# Nanobody design against a PqqD family protein

The target is a PqqD family protein from the Bacillus cereus group.

Target sequence: MIILYRINENVISTEVDGNTVLLDTKKSLYFSLDSLGKEIWTYLIEGKDIEQIRDQIYQSYEVDFDTVSKDVQSFCQALDSNGLIIREK

Starting nanobody, numbered sequentially along the chain: QVKLQQSGGGLVQPGGSLRLSCAASESLLNFDIMGWYRQAPGNQRELVATITRGGTTNYADSVKGRFTISRDNAKNTVYLQMNNLEPGDTAVYYCNLVRILSDHLALHYWGQGTQVTVSS

Folding the sequences together gives this model.
Amino acid sequence: MIILYRINENVISTEVDGNTVLLDTKKSLYFSLDSLGKEIWTYLIEGKDIEQIRDQIYQSYEVDFDTVSKDVQSFCQALDSNGLIIREK
Amino acid sequence: QVKLQQSGGGLVQPGGSLRLSCAASESLLNFDIMGWYRQAPGNQRELVATITRGGTTNYADSVKGRFTISRDNAKNTVYLQMNNLEPGDTAVYYCNLVRILSDHLALHYWGQGTQVTVSS
Repeated sequence: MIILYRINENVISTEVDGNTVLLDTKKSLYFSLDSLGKEIWTYLIEGKDIEQIRDQIYQSYEVDFDTVSKDVQSFCQALDSNGLIIREK
Repeated sequence: QVKLQQSGGGLVQPGGSLRLSCAASESLLNFDIMGWYRQAPGNQRELVATITRGGTTNYADSVKGRFTISRDNAKNTVYLQMNNLEPGDTAVYYCNLVRILSDHLALHYWGQGTQVTVSS
């Protein structure tokens, strides 16, 4: 089963001191991402599904596959729960 | 939703003391990190002090030994005690409450800022 998200249209991203900051313009909420969060966010903008994102991160960081899978899943669930992304399927 | 109301600050002579307060509209136990940042004219906002929910503190080198972060969970208030103030401490001070949503995503709430001026 493919899990695909799209970015919520109410969310603006910007760079502050090399970090990505997300603003939910409807709720006036301010979110920060670390460098890995920024990378995952970029893949979401590119339209990659969860498995594609996990695989891309796994190749890049030489970290345990189960850890990457949990990290990507947990991060996307947090974005979804806070209305920053919307599940397509 | 979450509102942060700052108070304290003002004009003080070198060597003086001030205590900043930041009152939250909900329980401090809902946050993972509480802190103070400052921004002088023409500079980027810099970290001054943090305290975790568990009580672990961290300070910028420039304020160690002079500033103390604390909190009163019953009053939902975070404090910054500033002793032995120097002209270099002149800045707008911002309180910051952080809710960690995942390992890589955090939600920030900021107070309105309060001016601290240390006159030479």

Every structure here is computed, and every verdict on binding comes from those predictions rather than from measurement.

## Round 1: glutamate in place of His104, tyrosine in place of Leu107

Q: In the binder's CDR3 loop, His104 hydrogen-bonds to target Asp34 and rests against Leu36 and Phe75. Binder Leu107 lies on target Leu29 and Phe31. What do glutamate and tyrosine do here?

A: Predicted affinity decreases sharply, with no reliable pose, so the starting design remains the reference. Glutamate may be repelled by target Asp34, though tyrosine could also contribute.

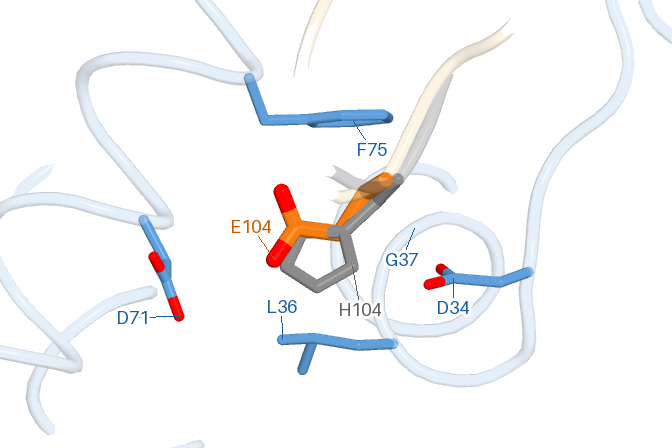
Glutamate at binder position 104 near target Asp34 and Asp71, with the old side chain gray, the new orange and target residues blue. Here and below, any dashes link polar atoms that lie close in one sampled model; only those that persist from model to model count as bonds in the text.

## Round 2: asparagine in place of both His104 and Leu105

Q: Next to His104, binder Leu105 fills a hydrophobic patch of target Phe31, Leu33, Phe75, Ala78, Leu79 and Leu84. How do two asparagines fare?

A: They bring a large predicted loss and leave the binder's placement uncertain. Burying a polar amide in that oily patch is probably costly.

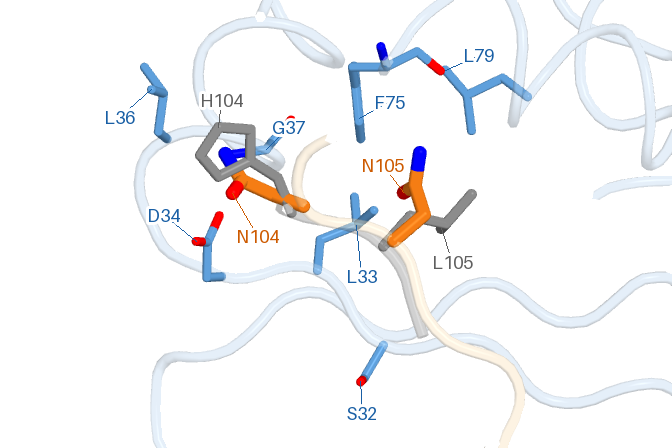
Asparagines at binder positions 104 and 105, with target Asp34, Phe75 and Leu79.

## Round 3: asparagine in place of Ser102, phenylalanine in place of His104

Q: Binder Ser102 only grazes target Ser74, Phe75 and Ala78, while His104 bonds to target Asp34. What follows from changing both?

A: The modelled interaction gets much weaker, and no dependable pose emerges. Phenylalanine keeps a ring but cannot make histidine's side-chain hydrogen bonds, which may be part of the cost.

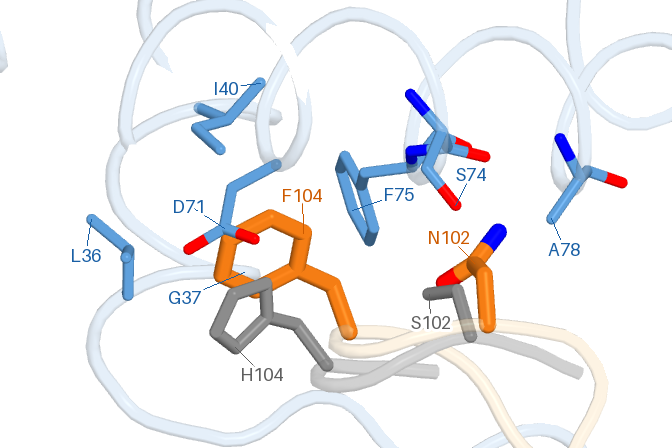
Binder Asn102 and Phe104, with target Leu36, Ser74 and Phe75.

## Round 4: leucine in place of Ser102, isoleucine in place of Leu105

Q: Binder Ser102 skims the target helix carrying Phe75, and Leu105 sits in the hydrophobic patch alongside. How does this pair compare?

A: It underperforms badly in silico, without a trustworthy pose. Isoleucine branches closer to the backbone and may fit the patch poorly, or Leu102 may crowd the helix.

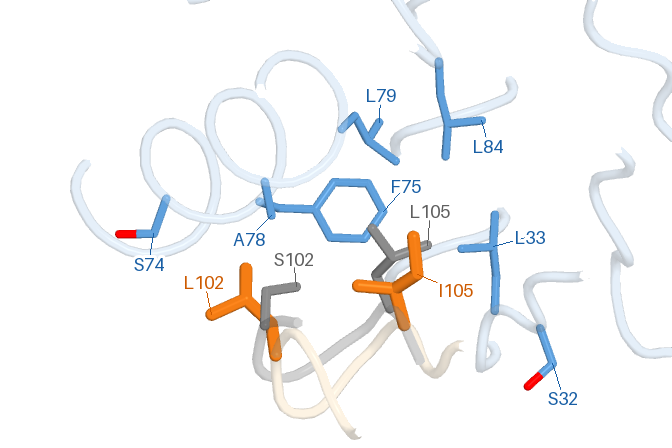
Binder Leu102 and Ile105, with target Phe75, Ala78 and Leu79.

## Round 5: tyrosine in place of Ser102, lysine in place of His104

Q: Binder Ser102 has little contact, whereas His104 lies against target Asp34, Leu36 and Phe75. What do longer side chains do?

A: They are predicted to destabilize the complex severely. With no credible pose, there are no contacts to show which change is responsible.

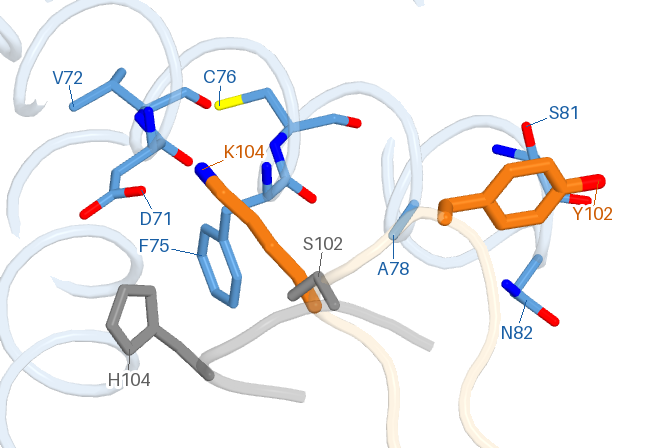
Binder Tyr102 and Lys104, with target Asp71, Phe75 and Ala78.

## Round 6: isoleucine in place of Thr57, arginine in place of Asp103

Q: Binder Thr57, in CDR2, has no consistent target contact. Binder Asp103 sits near target Asp71, another negative charge. What happens when both change?

A: Predicted affinity increases, and both changes enter the reference. Ile57 likewise makes no regular contact, and Arg103 just brushes target Asp34 and Asp71. Relief of charge repulsion is the likeliest explanation, although neither change is tested alone.

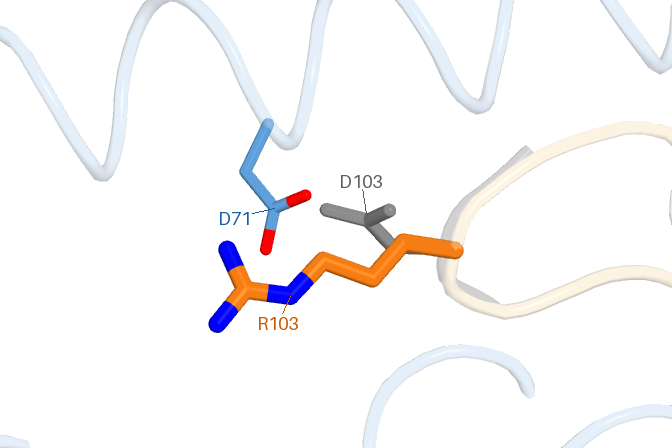
Arginine at binder position 103, with target Asp71.

## Round 7: lysine in place of Arg103, leucine in place of His104

Q: Binder Arg103 lightly touches target Asp34 and Asp71, and His104 now hydrogen-bonds to both. How do lysine and leucine compare?

A: The result is a large predicted loss. Lys103 forms a salt bridge with target Asp71, and Leu104 contacts Leu36, Gly37 and Phe75. However, the hydrogen bonds at 104 vanish and binder Leu105 leaves target Leu84, which probably outweighs the bridge.

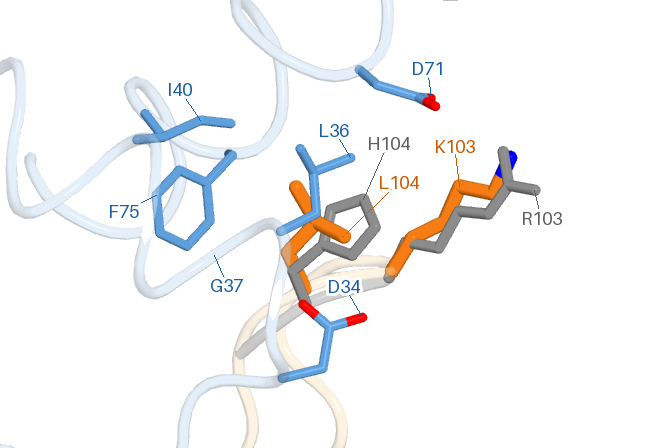
Binder Lys103 and Leu104, with target Asp34, Leu36 and Asp71.

## Round 8: isoleucine in place of Leu105, methionine in place of Leu107

Q: Binder Leu105 reaches target Phe31, Phe75, Ala78, Leu79 and Leu84, while Leu107 covers Leu29 and Phe31. What do other hydrophobic residues do?

A: The modelled interaction gets far weaker. Ile105 touches target Phe31, Leu33 and Phe75 but misses Ala78, Leu79 and Leu84, and Met107 keeps only Phe31. Shape seems to matter as well as hydrophobicity.

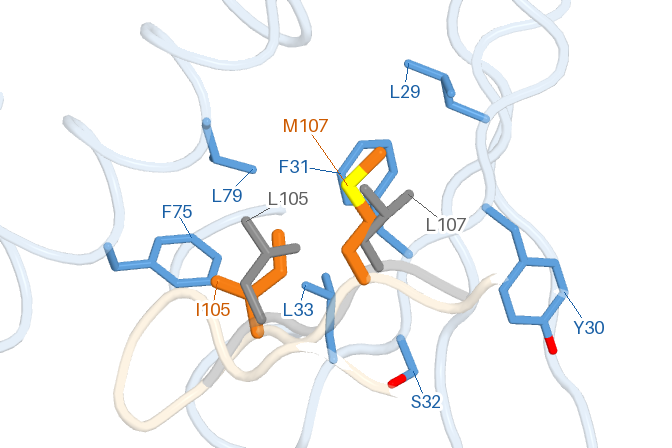
Binder Ile105 and Met107, with target Leu29, Phe31 and Phe75.

## Round 9: alanine in place of Leu101, serine in place of Leu105

Q: Both binder leucines press against target Phe31, with Leu105 also filling the neighboring patch. What is the effect of smaller residues?

A: Predicted affinity falls steeply, and the pose becomes unreliable. Shortening both side chains probably leaves much of the hydrophobic surface uncovered.

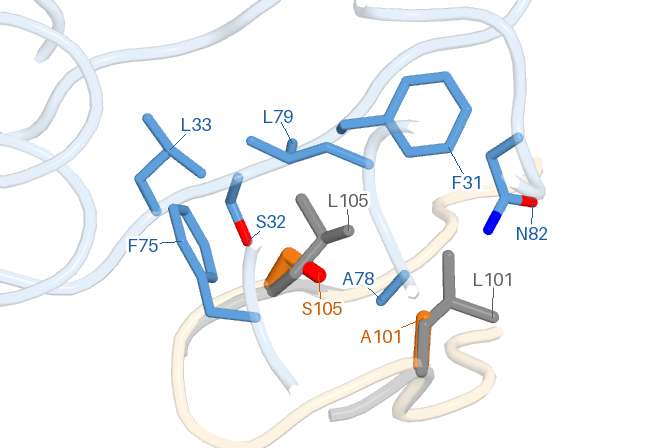
Binder Ala101 and Ser105, with target Phe31, Phe75 and Leu79.

## Round 10: phenylalanine in place of Leu28, asparagine in place of His108

Q: Binder Leu28, in CDR1, makes no lasting contact. His108 pairs its backbone with target Tyr30, leans on that residue and hydrogen-bonds to Ser32. How does this variant do?

A: It heavily underperforms the reference in silico and finds no convincing pose. Losing histidine's ring beside target Tyr30 may hurt, though an indirect effect of Phe28 is possible.

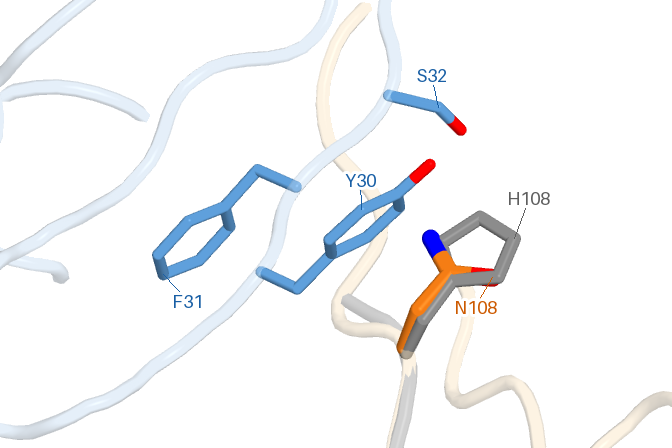
Asparagine at binder position 108, with target Tyr30, Phe31 and Ser32.

## Round 11: tyrosine in place of both Ala106 and His108

Q: Binder Ala106 and His108 form backbone hydrogen bonds with Ser32 and Tyr30, respectively, on a target strand. What do two tyrosines do?

A: The modelled interaction gets weaker. Both backbone bonds survive, but Tyr108 merely rests on target Ser32, giving up the hydrogen bond there and the packing against Tyr30. Those losses may explain the decline.

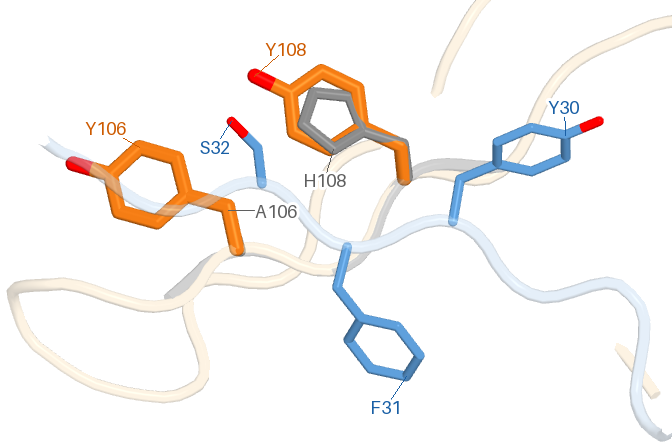
Tyrosines at binder positions 106 and 108, with target Tyr30 and Ser32.

## Round 12: aspartate in place of Ser102, serine in place of Ala106

Q: Binder Ser102 grazes target Ser74, Phe75 and Ala78, while Ala106 holds Ser32 through its backbone. What comes of these polar changes?

A: They are predicted to stabilize the complex, and both join the reference. Asp102 hydrogen-bonds to target Ser74 and settles against Phe75 and Ala78, while Ser106 keeps the backbone bond. The new contacts suggest aspartate contributes, but its share is not isolated.

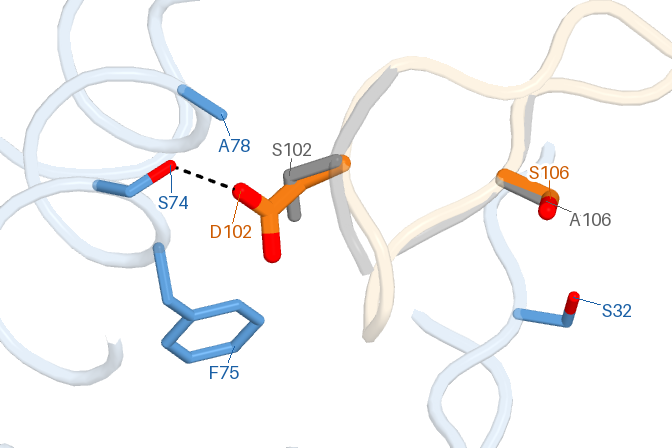
Binder Asp102 and Ser106, with target Ser32, Ser74 and Ala78.

## Round 13: lysine in place of Leu105, phenylalanine in place of His108

Q: Binder Leu105 occupies the target's hydrophobic patch, and His108 engages target Tyr30 and Ser32. How do the replacements fare?

A: A large predicted loss follows, with no settled pose. Lysine would bring a charge into nonpolar surroundings, and phenylalanine's side chain cannot hydrogen-bond to target Ser32. Either could be damaging.

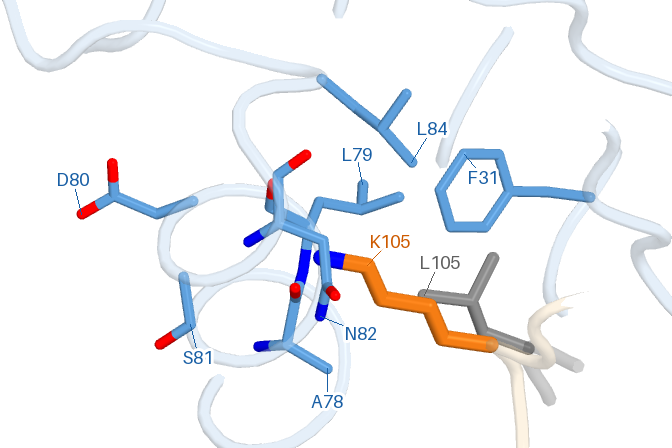
Lysine at binder position 105, with target Phe31, Leu79 and Leu84.

## Round 14: asparagine in place of Ser106, serine in place of Leu107

Q: Binder Ser106 pairs with the backbone of target Ser32, and Leu107 covers Leu29 and Phe31. What happens along this strand?

A: Predicted affinity decreases. Asn106 preserves the pairing, but Ser107 touches only target Phe31, with binder Tyr109 now meeting Leu29. Binder His104 also loses its bond to target Asp71, and His108 its packing on Tyr30, suggesting a looser fit across the loop.

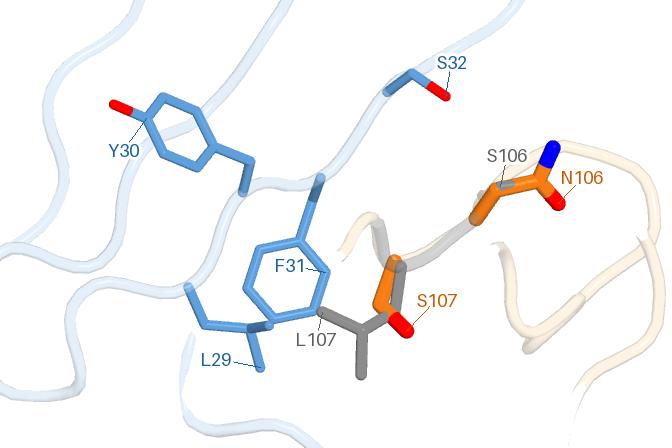
Binder Asn106 and Ser107, with target Leu29, Phe31 and Ser32.

## Round 15: lysine in place of His104, valine in place of Leu107

Q: Binder His104 hydrogen-bonds to target Asp34 and Asp71, and Leu107 spans target Leu29 and Phe31. What do lysine and valine offer?

A: The modelled interaction gets much weaker. Lys104 keeps the backbone bond and forms a salt bridge with target Asp71, but lacks the side-chain bond to Asp34. Val107 misses target Leu29, and binder Asp102 no longer lies against Phe75 and Ala78. Positive charge apparently cannot offset these losses.

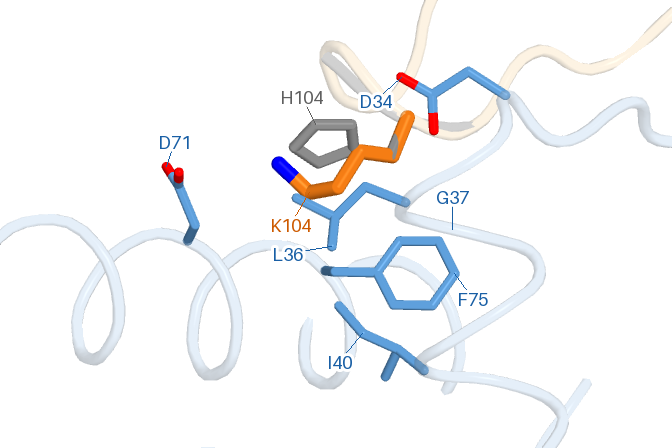
Lysine at binder position 104, with target Asp34, Leu36 and Asp71.

## Round 16: valine in place of His104, phenylalanine in place of Leu107

Q: Binder His104 links two target aspartates, while Leu107 rests on target Leu29 and Phe31. How does this nonpolar pair perform?

A: It is predicted to destabilize the complex greatly, leaving the pose in doubt. Valine's side chain can bond to neither aspartate, and phenylalanine may be too bulky at 107.

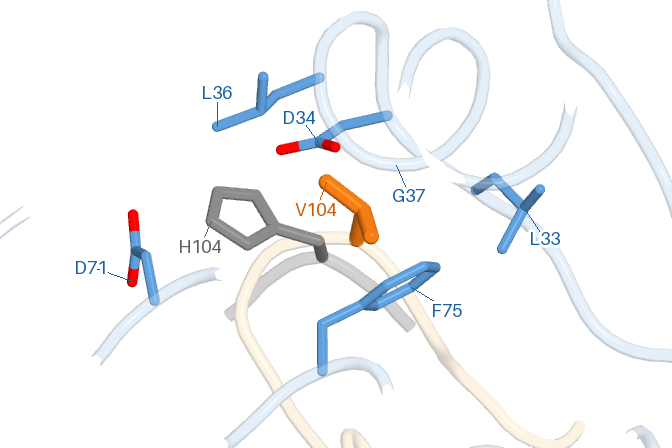
Valine at binder position 104, with target Asp34, Asp71 and Phe75.

## Round 17: threonine in place of Asp102, alanine in place of Ser106

Q: Binder Asp102 bonds to target Ser74 and contacts Phe75 and Ala78, while Ser106 pairs with Ser32. What do threonine and the original alanine do?

A: Predicted affinity drops substantially. Ala106 retains the backbone bond, but Thr102 only skims the helix, and binder Leu105 loses target Leu84. A poorer fit against the helix is a plausible cause.

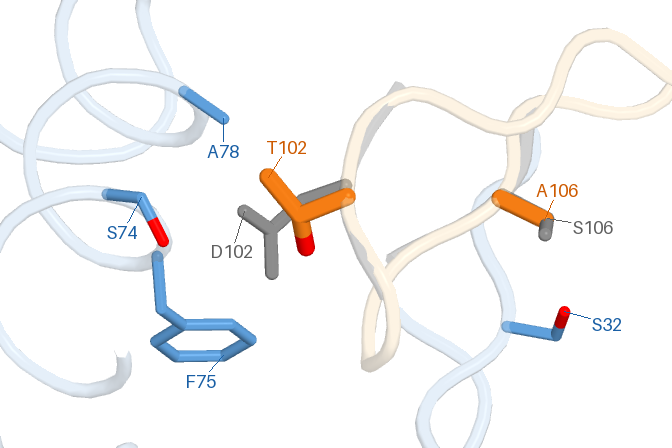
Binder Thr102 and Ala106, with target Ser32, Ser74 and Phe75.

## Round 18: tyrosine in place of Arg103, valine in place of Leu107

Q: In the current reference, binder Arg103 forms a salt bridge with target Asp71, and Leu107 covers Leu29 and Phe31. What follows from replacing them?

A: The variant underperforms in silico. Tyr103 loses the bridge and just brushes target Asp34. Val107 keeps only target Phe31, although binder Tyr109 picks up Leu29. Both changes may contribute.

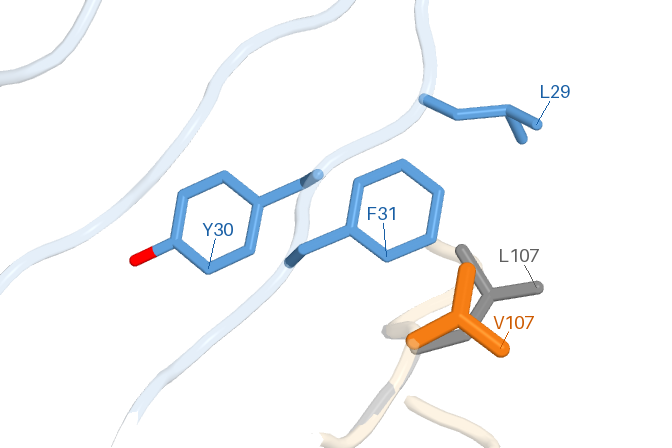
Valine at binder position 107, with target Leu29, Tyr30 and Phe31.

## The final design and what the target wants

The best design comes from round 12 and carries Ile57, Asp102, Arg103 and Ser106. It far outperforms the start in silico, and its interface is predicted with confidence.

Final sequence: QVKLQQSGGGLVQPGGSLRLSCAASESLLNFDIMGWYRQAPGNQRELVATITRGGTINYADSVKGRFTISRDNAKNTVYLQMNNLEPGDTAVYYCNLVRILDRHLSLHYWGQGTQVTVSS

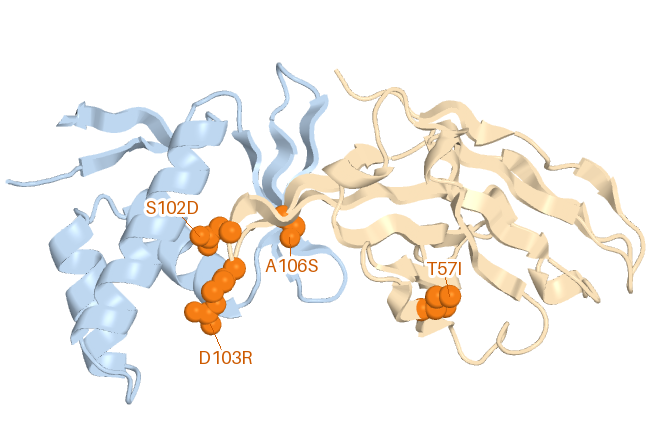
The whole final complex, with the target pale blue, the binder pale orange and side chains that differ from the start as orange spheres.

The predictions favor a CDR3 that pairs with the target's strand at Tyr30 and Ser32 while filling the adjacent hydrophobic patch. Since changes come in pairs, individual preferences are inferences.

Leucine suits binder position 105, at the heart of that patch, with Leu101 and Leu107 covering target Phe31 and Leu107 reaching Leu29. Histidine suits 104, combining packing with hydrogen bonds to target Asp34 and Asp71, and 108, where it engages Tyr30 and Ser32. Position 106 works through its backbone, with serine in the best design, and binder framework residue Trp110 adds packing against target Tyr30.

Along the target's helix, the models favor aspartate at 102, bonded to Ser74, and arginine at 103, facing Asp71. They argue against negative charge at 103, polar or differently branched residues at 105, changes to Leu107, and giving up either histidine, even when a salt bridge forms in exchange.